Researcher: The target is an AAA family ATPase from Alphaproteobacteria, and the binder is an antibody Fv with one heavy and one light chain.
Target sequence: MSIADDPDARAGALAQIIGARAASSTRPFIVAIDGRSGVGKSTLAKRLAARLSGALIEGDDFFAGGVGVRADPPEILARDCIDWRRLADVLRDVIANRPARYRPFDWQAFDGSLSARATIIRPRPIIIVEGVYAARPELGDLVDHRVLLHLDEDERMRRLLDREGEISPWERQWHRAEDWYFANVAMPDHFDTVMGKLV
Starting heavy-chain and light-chain sequences: VH: QVQLQESGAEVMKPGASVKISCKATGYTFTHYYIEWMKQRPGGGLEYIGEIRPSSGVTYYNEKFKGKATFTADTSSNTAYMQLSSLTSEDSAVYYCARGYLYIDYWGQGTTLTVSS VL: DIELTQSPATLSVTPGDSVSLSCRASQSIDNALHWYQQKSHEPPRLLIKYASKLESGIPSRFSGSGSGTDFTLSINSVETEDFGMYFCGQTVTIKVTFGGGTKLEIK

Modelled complex:
């Protein structure tokens, strides 16, 4: 297994880069880990947070795409999938060294509702946001370091099927939105670090 | 010093709408939520909801969805609550307050009387 | 919804007495319980945040304790300006809920 395929080696390499950049920062350092569904963003983010004693924000907590199949084109689906304005408020609060609160999307209920209980994120010197669209341009200067994580397409699809079983029409619309986003917005030169094999 | 100044008392007829203002001074308006509460005579406090002025994000207690609407104007540091389709059940004192993880400073209250 | 039950509904005391007011939550709210004082024709005033943290400018005769579901506000040696209504409120959920209040009155 190459170092590029080893999640632990990836986390170690990234932690060294991030640690060096964060050392000169006078405020919480925000890292966004972006990439397609199934590429291992959550695993990388958790390992990175553990190594750096950072806080983790899961991008899917801000899901706002709805629970039904939509008629919208992929670029509109990509725009609407994540409530980035709520995420931006959270990031501004932690950058100001304030605890932030928000309501995650309730994936268990899966009826469009947000959790009744507030989630509180306390500031840490390093804050990691992971998710599809986590490095989106609308977050601007709130994000200090943008990471693109890539995985071979066949392996990515295998992981998705293992995790979710089948790819439903609801899930396919979001995969089409991802296709559009990574082809038109989140190209490799938008990122400070690109990890994994590009095919 | 933090201060929230609400608009004055209102006497309204059933079916009308009213807009209560809440002007904030003494702090950075966009760093906090504006919380809205209702208190009927002799009654306890009831939470209506909140707005984050920086993003316009709102939360409404289900009981008040369709009844209350929040807006905020960051250029004047003023939040607003509109109450629509007024009935006698809407007669109460209405408070705006500053909140973040808890509610800390309250406006003086706006008394609303809805009489037929 | 999280229900807050305050007891007693009314507490009659003489200035100089020490008193305790109870707030019980229908489910755990960790320490996200806050205490407010409301005097006649005035808005509420924050006394205690997060169960036990005294708000700046509040006299040290006020104190709070508890976590989970059972919370207590204590006033050591009640003064005449302390008479009025006392409310607890919780913020573990975005929907804030308040207790029905305890009236502290002169005996």
């Amino acid at each position: 297994m190459s170092i590029a395929d080893d999640p632990d080696a990836r986390a170690g390499a990234l932690a060294q880069i991030i640690g060096a950049r964060a050392a000169s920062s006078t405020r919480p350092f925000i890292v966004a880990i972006d990439g397609r569904s199934g590429v291992g963003k959550s695993t990388l983010a958790k390992r990175l947070a553990a190594r750096l004693s950072g806080a983790l924000i899961e991008g899917d907590d801000f899901f706002a795409g709805g629970v039904g199949v939509r008629a919208d084109p992929p670029e509109i689906l990509a725009r609407d999938c994540i409530d980035w304005r709520r995420l931006a408020d959270v990031l501004r609060d932690v950058i100001a060294n304030r605890p932030a609160r928000y309501r995650p999307f309730d994936w268990q209920a899966f009826d469009g509702s947000l959790s009744a209980r507030a989630t509180i994120i306390r500031p840490r010197p390093i804050i990691i946001v992971e998710g599809v669209y986590a490095a989106r341009p609308e977050l601007g200067d709130l994000v200090d370091h943008r990471v693109l994580l890539h995985l071979d397409e066949d392996e990515r699809m295998r992981r998705l099927l293992d995790r979710e079983g089948e790819i439903s029409p609801w899930e396919r619309q979001w995969h089409r939105a991802e296709d559009w986003y990574f082809a038109n917005v989140a190209m490799p030169d938008h990122f400070d670090t690109v990890m994994g094999k590009l095919v | 010093q933090v201060q929230l100044q609400e608009s004055g008392a209102e006497v309204m007829k059933p079916g009308a709408s009213v807009k209560i203002s809440c002007k904030a001074t003494g702090y950075t308006f966009t760093h906090y939520y504006i919380e809205w509460m209702k208190q009927r005579p002799g009654g306890g406090l009831e939470y209506i909801g909140e707005i984050r002025p920086s993003s316009g994000v709102t939360y409404y207690n289900e009981k008040f969805k369709g009844k209350a609407t929040f807006t905020a104007d960051t250029s004047s540091n003023t939040a607003y609550m509109q109450l629509s389709s007024l009935t006698s059940e809407d007669s109460a004192v209405y408070y705006c307050a500053r909140g973040y993880l808890y509610i800390d400073y309250w406006g003086q209250g706006t008394t609303l009387t809805v009489s037929s | 919804d999280i229900e807050l039950t305050q007891s007693p509904a009314t507490l009659s005391v003489t200035p100089g007495d020490s008193v305790s007011l109870s707030c019980r939550a229908s489910q755990s709210i960790d320490n996200a319980l806050h205490w407010y004082q409301q005097k006649s024709h005035e808005p509420p005033r924050l006394l205690i945040k997060y169960a036990s943290k005294l708000e700046s400018g509040i006299p040290s005769r006020f104190s709070g304790s508890g976590s989970g579901t059972d919370f207590t506000l204590s006033i050591n040696s009640v003064e005449t300006e302390d008479f009025g209504m006392y409310f607890c409120g919780q913020t573990v959920t975005i929907k804030v809920t308040f207790g029905g209040g305890t009236k502290l009155e002169i005996k």
Structures and binding effects alike are computed from modelled interfaces; none is measured by experiment. Residues are numbered sequentially along each chain.

Researcher: Could heavy-chain Tyr32Thr/Tyr100Ser, in CDR-H1 and CDR-H3, cost the binder some of its grip on the target?

Modeller: No, the grip is predicted to tighten, so this candidate becomes the parent sequence. That is surprising from the contacts. Heavy-chain Tyr100 packs against target Asp93, Arg98 and Pro99, and hydrogen-bonds to Asp93 and to the backbone of Pro99. Ser100 keeps only its own backbone's hydrogen bond to target Arg101. Tyr32 merely grazes target Arg98, and Thr32 touches nothing steadily. Light-chain Asp30 does gain a salt bridge with target Arg117, which may compensate. The two mutations can't be separated here.

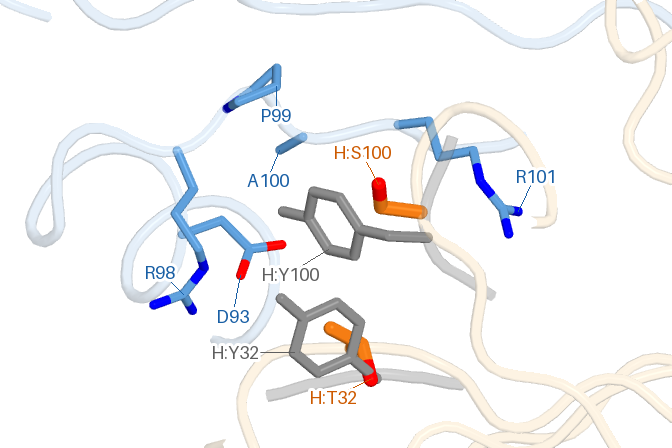
Heavy-chain Tyr32Thr/Tyr100Ser, with old side chains in gray, new ones in orange, and target Asp93, Arg98, Pro99, Ala100 and Arg101 in blue. In every panel, a dashed line is a polar contact in that particular model; the text goes by what most predictions agree on, which may be fewer bonds.

Researcher: If heavy-chain Thr32Tyr were adopted, restoring the original CDR-H1 residue, would it be worth keeping for binding purposes?

Modeller: Yes, binding is predicted to improve with it, and the parent sequence now carries Tyr32 alongside Ser100. Thr32 has no steady partner, while Tyr32 makes slight contact with target Arg98. So small a contact hardly explains the gain. The comparison does settle the earlier question: the parent sequence now differs from the start only by Tyr100Ser, so that mutation is favorable by itself in the predictions.

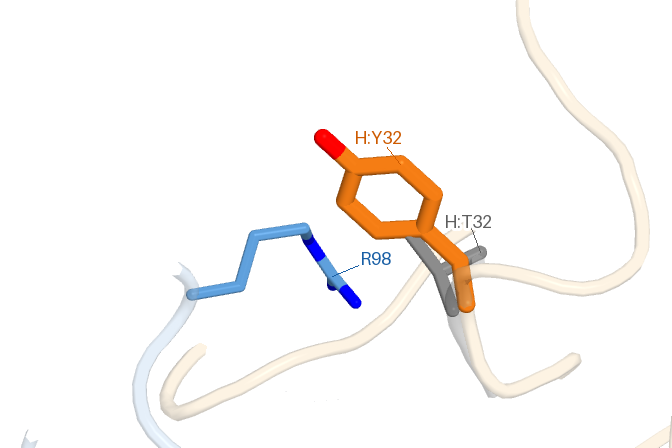
Heavy-chain Thr32Tyr beside target Arg98.

Researcher: Briefly: heavy-chain Arg52Glu, in CDR-H2, and binding?

Modeller: Impairs it, by a large predicted margin; the parent sequence stays. Arg52 packs against target Asp89 and forms a salt bridge with target Asp93, despite sitting near the like-charged Arg98. The model finds no reliable placement for Glu52, so its contacts can't be read. The likely problem is charge: glutamate puts a negative group where the target already has two.

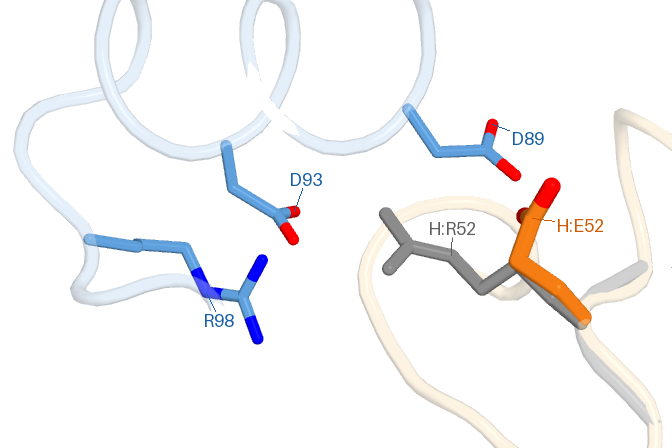
Heavy-chain Arg52Glu, laid onto the earlier pose, with target Asp89, Asp93 and Arg98.

Researcher: Does light-chain Thr93Leu, in CDR-L3, sacrifice binding strength?

Modeller: No, strength is predicted to be preserved, but with no real gain the parent sequence stays. Thr93 packs against target Ala116 and Arg117; Leu93 keeps only Arg117. Elsewhere, heavy-chain Tyr33 gains a hydrogen bond to the backbone of target Arg101, while light-chain Val92 loses its contacts with target Arg117 and Ala118. Such gains and losses may roughly cancel.

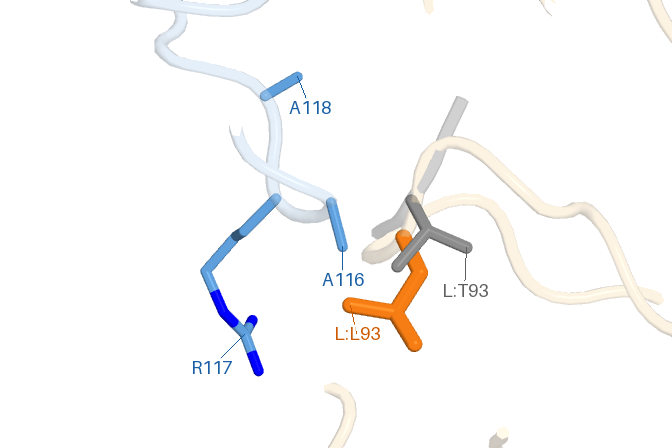
Light-chain Thr93Leu with target Ala116, Arg117 and Ala118.

Researcher: What consequence does heavy-chain Leu101Tyr/light-chain Asp30Leu, in CDR-H3 and CDR-L1, have for the binding of the binder to the target?

Modeller: Binding is predicted to become much weaker, and the parent sequence stays. Heavy-chain Leu101 packs against target Pro99, Arg101 and Ile120, whereas light-chain Asp30 only grazes target Arg117 in this parent. Neither new side chain can be placed with confidence. Tyrosine's extra bulk may not fit where leucine sits, but the pair leaves open which mutation does the damage.

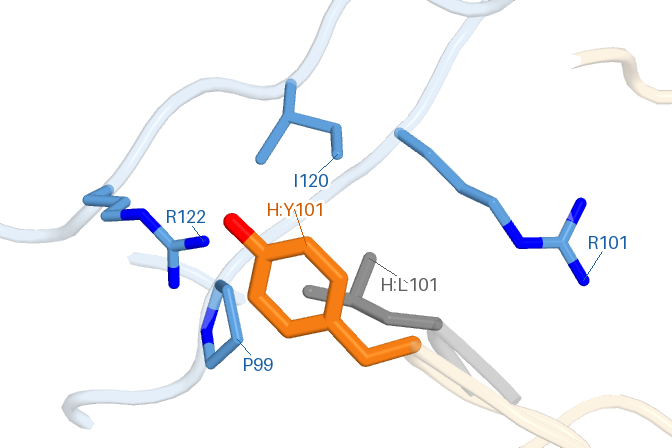
Heavy-chain Leu101Tyr, laid onto the earlier pose, with target Pro99, Arg101, Ile120 and Arg122.

Researcher: Could heavy-chain Tyr33Arg, in CDR-H1, cost the binder some of its grip on the target?

Modeller: Yes, the grip is predicted to loosen severely, so the parent sequence stays. Tyr33 packs against target Arg101, and Arg33 has no dependable modelled position. A plausible reason is that the mutation gives up an aromatic ring that suits an arginine and offers a second positive charge instead.

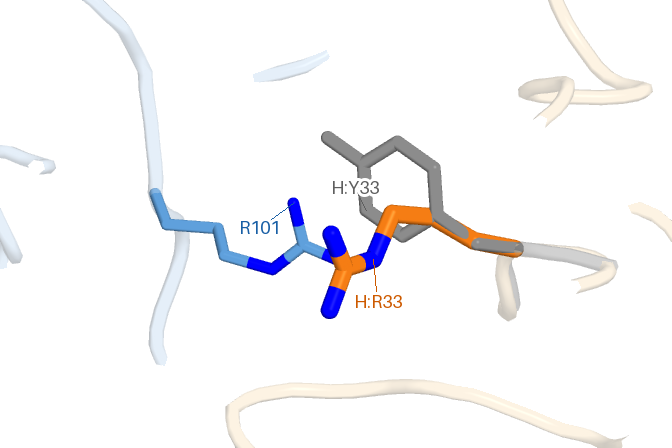
Heavy-chain Tyr33Arg, laid onto the earlier pose, with target Arg101.

Researcher: If heavy-chain His31Asn/Ser55His, in CDR-H1 and CDR-H2, were adopted, would it be worth keeping for binding purposes?

Modeller: No, binding is predicted to decline with it, and the parent sequence stays. His31 packs against target Arg98 and hydrogen-bonds to it through its backbone; Asn31 keeps only the packing. Ser55 hydrogen-bonds to target Asp89, while His55 packs against target Arg85 and Arg86 instead. Losing polar contacts at both positions may matter, but the blame can't be divided between them.

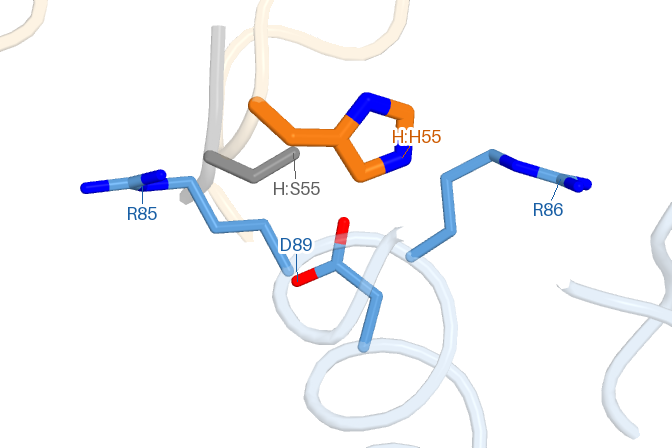
Heavy-chain Ser55His with target Arg85, Arg86 and Asp89.

Researcher: Briefly: heavy-chain His31Asp and binding?

Modeller: Improves it, by prediction, and Asp31 joins the parent sequence. His31's backbone hydrogen bond to target Arg98 disappears, but Asp31 still packs there and adds a salt bridge. Opposite charges are the likely benefit. It comes even though light-chain Ser28 and Val92 lose contacts with target Arg117 and Ala118.

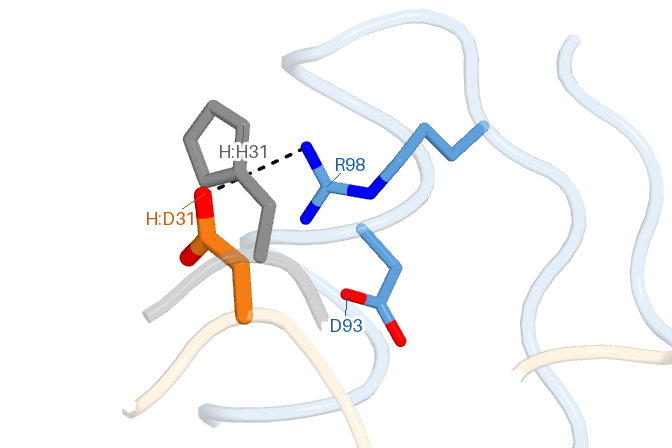
Heavy-chain His31Asp with target Asp93 and Arg98.

Researcher: Does heavy-chain Glu50Leu, in CDR-H2, sacrifice binding strength?

Modeller: Yes, a great deal of strength is predicted to be sacrificed; the parent sequence stays. Glu50 forms a salt bridge with target Arg101. Leucine is uncharged and can't replace that bridge, which probably explains the drop, though the model gives no trustworthy position for Leu50.

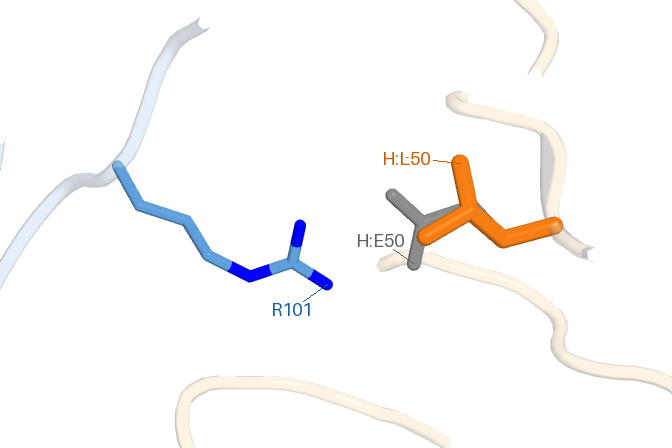
Heavy-chain Glu50Leu, laid onto the earlier pose, with target Arg101.

Researcher: What consequence does heavy-chain Glu35Asp, in CDR-H1, have for the binding of the binder to the target?

Modeller: Binding is predicted to become weaker, so the parent sequence stays. Glu35 also forms a salt bridge with target Arg101, but Asp35 makes no lasting contact with the target. The charge is unchanged and the side chain is shorter, so reach is the likely shortfall.

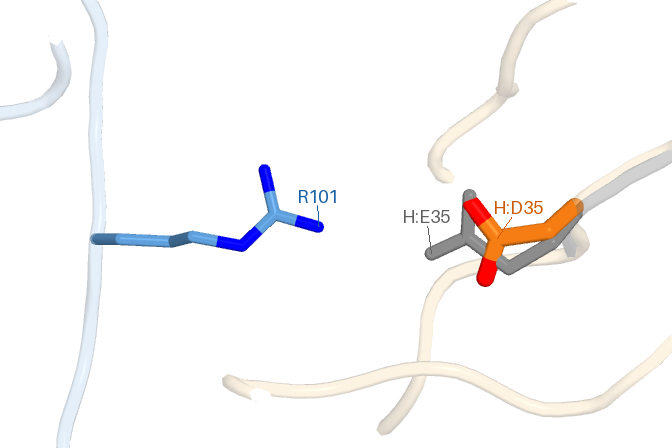
Heavy-chain Glu35Asp with target Arg101.

Researcher: Could heavy-chain Arg52Glu cost the binder some of its grip now that Asp31 is in the parent sequence?

Modeller: Yes, the grip is again predicted to loosen severely, and the parent sequence stays. Arg52 still packs against target Asp89 and pairs with target Asp93. Glu52 again lacks a believable pose, and repulsion from those two acids remains the likely reason. The change at position 31 doesn't make the swap tolerable.

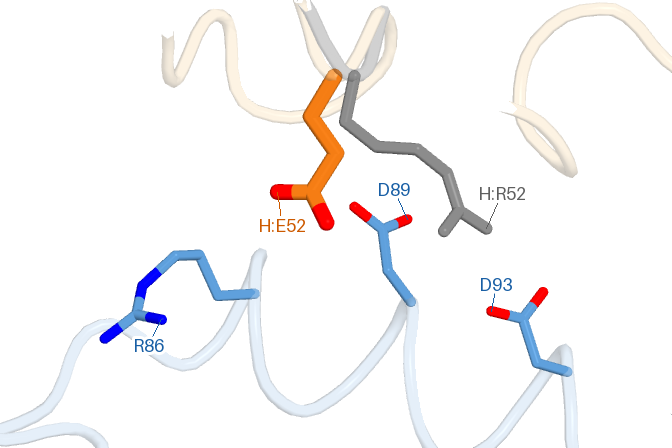
Heavy-chain Arg52Glu, laid onto the earlier pose, with target Arg86, Asp89 and Asp93.

Researcher: If heavy-chain Ser100Leu/Leu101Tyr, both in CDR-H3, were adopted, would it be worth keeping for binding purposes?

Modeller: No, binding is predicted to decline sharply with it; the parent sequence stays. Ser100 offers a backbone hydrogen bond to target Arg101, and Leu101 packs against target Pro99, Arg101 and Ile120. Neither replacement is placed reliably. Added bulk in this loop may be the trouble, but the two mutations can't be told apart.

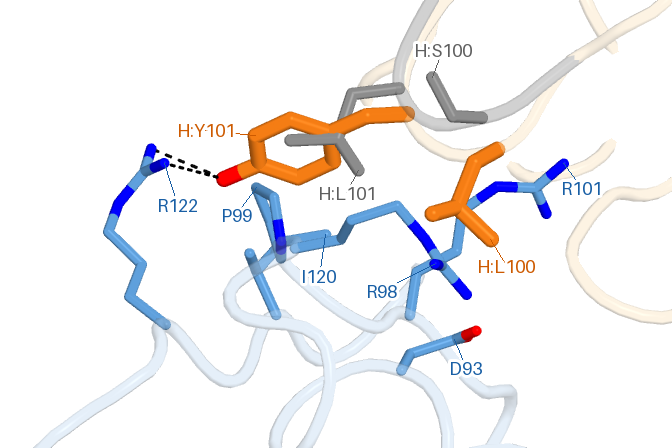
Heavy-chain Ser100Leu/Leu101Tyr with target Asp93, Arg98, Pro99, Arg101, Ile120 and Arg122.

Researcher: Briefly: heavy-chain Ser55Gly and binding?

Modeller: Impairs it, with a large predicted loss, so the parent sequence stays. Ser55 hydrogen-bonds to target Asp89 and packs against target Arg85 and Arg86. Gly55 only grazes Asp89, presumably because it has no side chain to offer. Light-chain Val92 regains contacts with target Arg117 and Ala118, but that doesn't rescue the candidate.

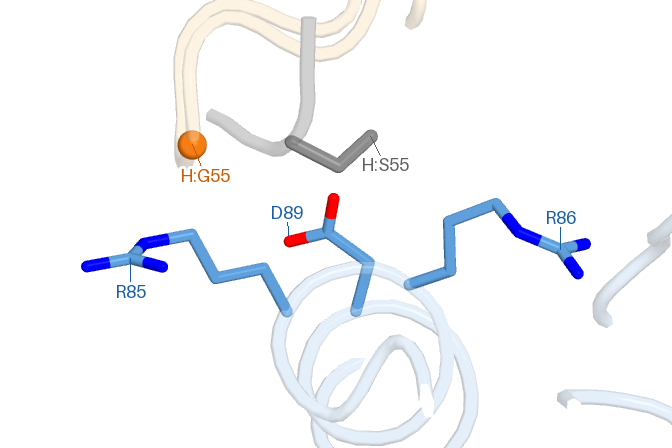
Heavy-chain Ser55Gly with target Arg85, Arg86 and Asp89.

Researcher: Does heavy-chain Tyr59Asp, in CDR-H2, sacrifice binding strength?

Modeller: No, strength is predicted to improve, and Asp59 enters the parent sequence. Tyr59 has only a marginal contact with target Arg103, whereas Asp59 forms a salt bridge with it. Opposite charge is again the likely advantage. Light-chain Ser28 and Val92 also recover contacts with target Arg117, while heavy-chain Ser55 loses its packing on target Arg85 and Arg86.

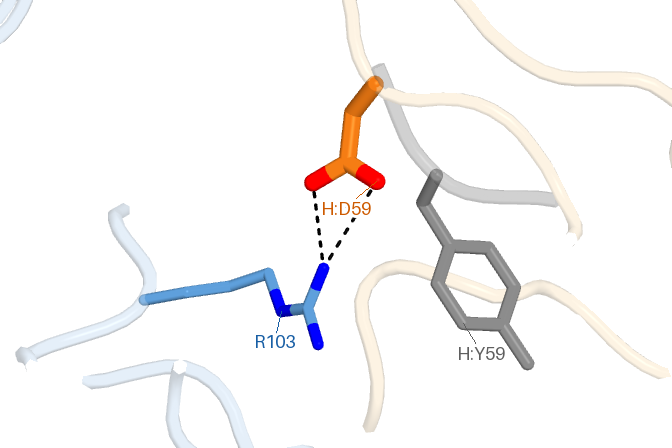
Heavy-chain Tyr59Asp with target Arg103.

Researcher: What consequence does heavy-chain Tyr33Ile have for the binding of the binder to the target?

Modeller: Binding is predicted to become much weaker; the parent sequence stays. Tyr33 packs against target Arg101, and Ile33 has no position the model can support. Isoleucine is greasy but not aromatic, so the ring itself seems to matter here.

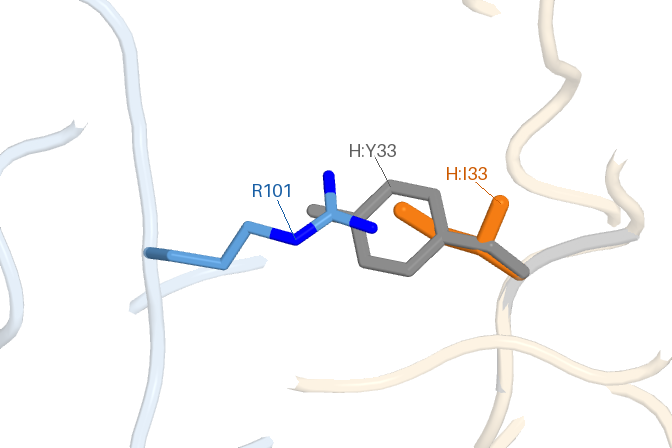
Heavy-chain Tyr33Ile, laid onto the earlier pose, with target Arg101.

Researcher: Could heavy-chain Tyr33Arg cost the binder some of its grip now that Asp59 is present?

Modeller: Yes, the grip is predicted to loosen badly, as it does without Asp59, and the parent sequence stays. The packing of Tyr33 on target Arg101 is again at stake, and Arg33 remains without a credible pose. The same inference holds: the ring is lost and like charges are brought together.

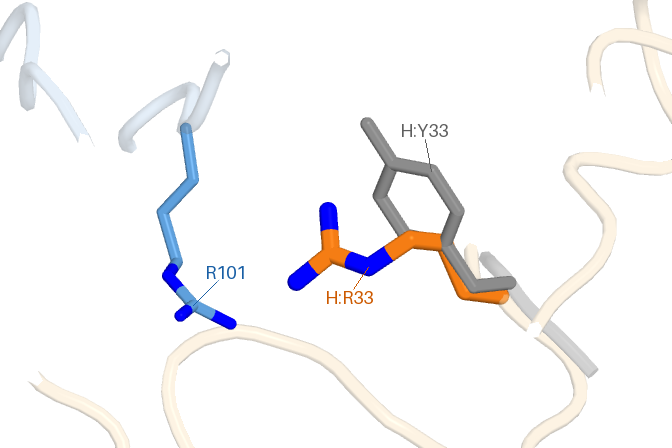
Heavy-chain Tyr33Arg with target Arg101.

Researcher: If heavy-chain Leu101Met were adopted, would it be worth keeping for binding purposes?

Modeller: Not especially; binding is predicted to barely change, so the parent sequence keeps Leu101. Both residues pack against target Pro99, Arg101 and Ile120. Methionine is also flexible and hydrophobic, which probably makes it an adequate stand-in.

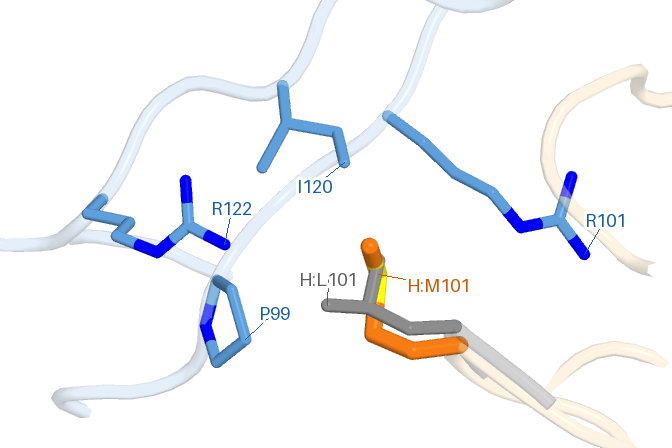
Heavy-chain Leu101Met with target Pro99, Arg101, Ile120 and Arg122.

Researcher: Which design is best overall?

Modeller: It is the starting design with heavy-chain His31Asp/Tyr59Asp/Tyr100Ser, predicted to bind far better than the start.
Final heavy-chain and light-chain sequences: VH: QVQLQESGAEVMKPGASVKISCKATGYTFTDYYIEWMKQRPGGGLEYIGEIRPSSGVTDYNEKFKGKATFTADTSSNTAYMQLSSLTSEDSAVYYCARGSLYIDYWGQGTTLTVSS VL: DIELTQSPATLSVTPGDSVSLSCRASQSIDNALHWYQQKSHEPPRLLIKYASKLESGIPSRFSGSGSGTDFTLSINSVETEDFGMYFCGQTVTIKVTFGGGTKLEIK

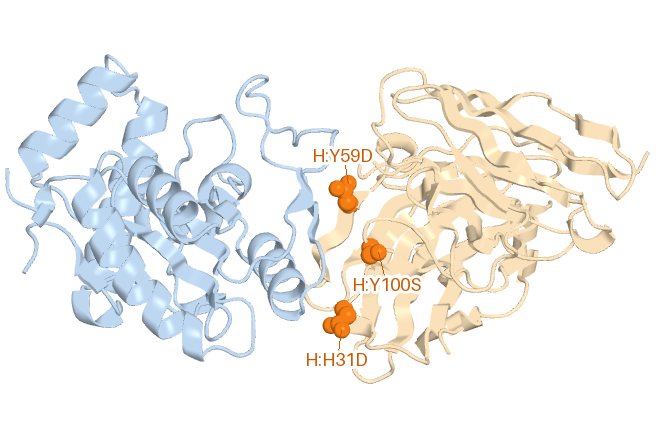
The whole final complex, with the target in pale blue, the binder in pale orange, and side chains that differ from the start as orange spheres.

Researcher: What does this target want from a binder?

Modeller: The predictions favor acids facing its arginines. Heavy-chain Asp31, Glu35, Glu50 and Asp59 pair with target Arg98, Arg101, Arg101 and Arg103 respectively. Length matters too, since aspartate falls short at position 35.

Heavy-chain position 52 needs the opposite charge: arginine suits target Asp89 and Asp93, and glutamate fails in both backgrounds. Position 33 favors tyrosine; neither arginine nor isoleucine replaces it. Position 55 favors serine, small but able to hydrogen-bond. Glycine is clearly poor there, while histidine is tested only alongside Asn31.

In CDR-H3, serine is preferred to tyrosine at position 100, for reasons the contacts leave unclear. Position 101 accepts leucine or methionine. Tyrosine there is best avoided, though it appears only in pairs. At position 32, tyrosine is preferred to threonine, again without a clear explanation.

The light chain supports the interface around target Ala116, Arg117 and Ala118, partly through backbone hydrogen bonds. Position 93 tolerates threonine or leucine. Asp30 can pair with target Arg117, but its own importance remains unresolved.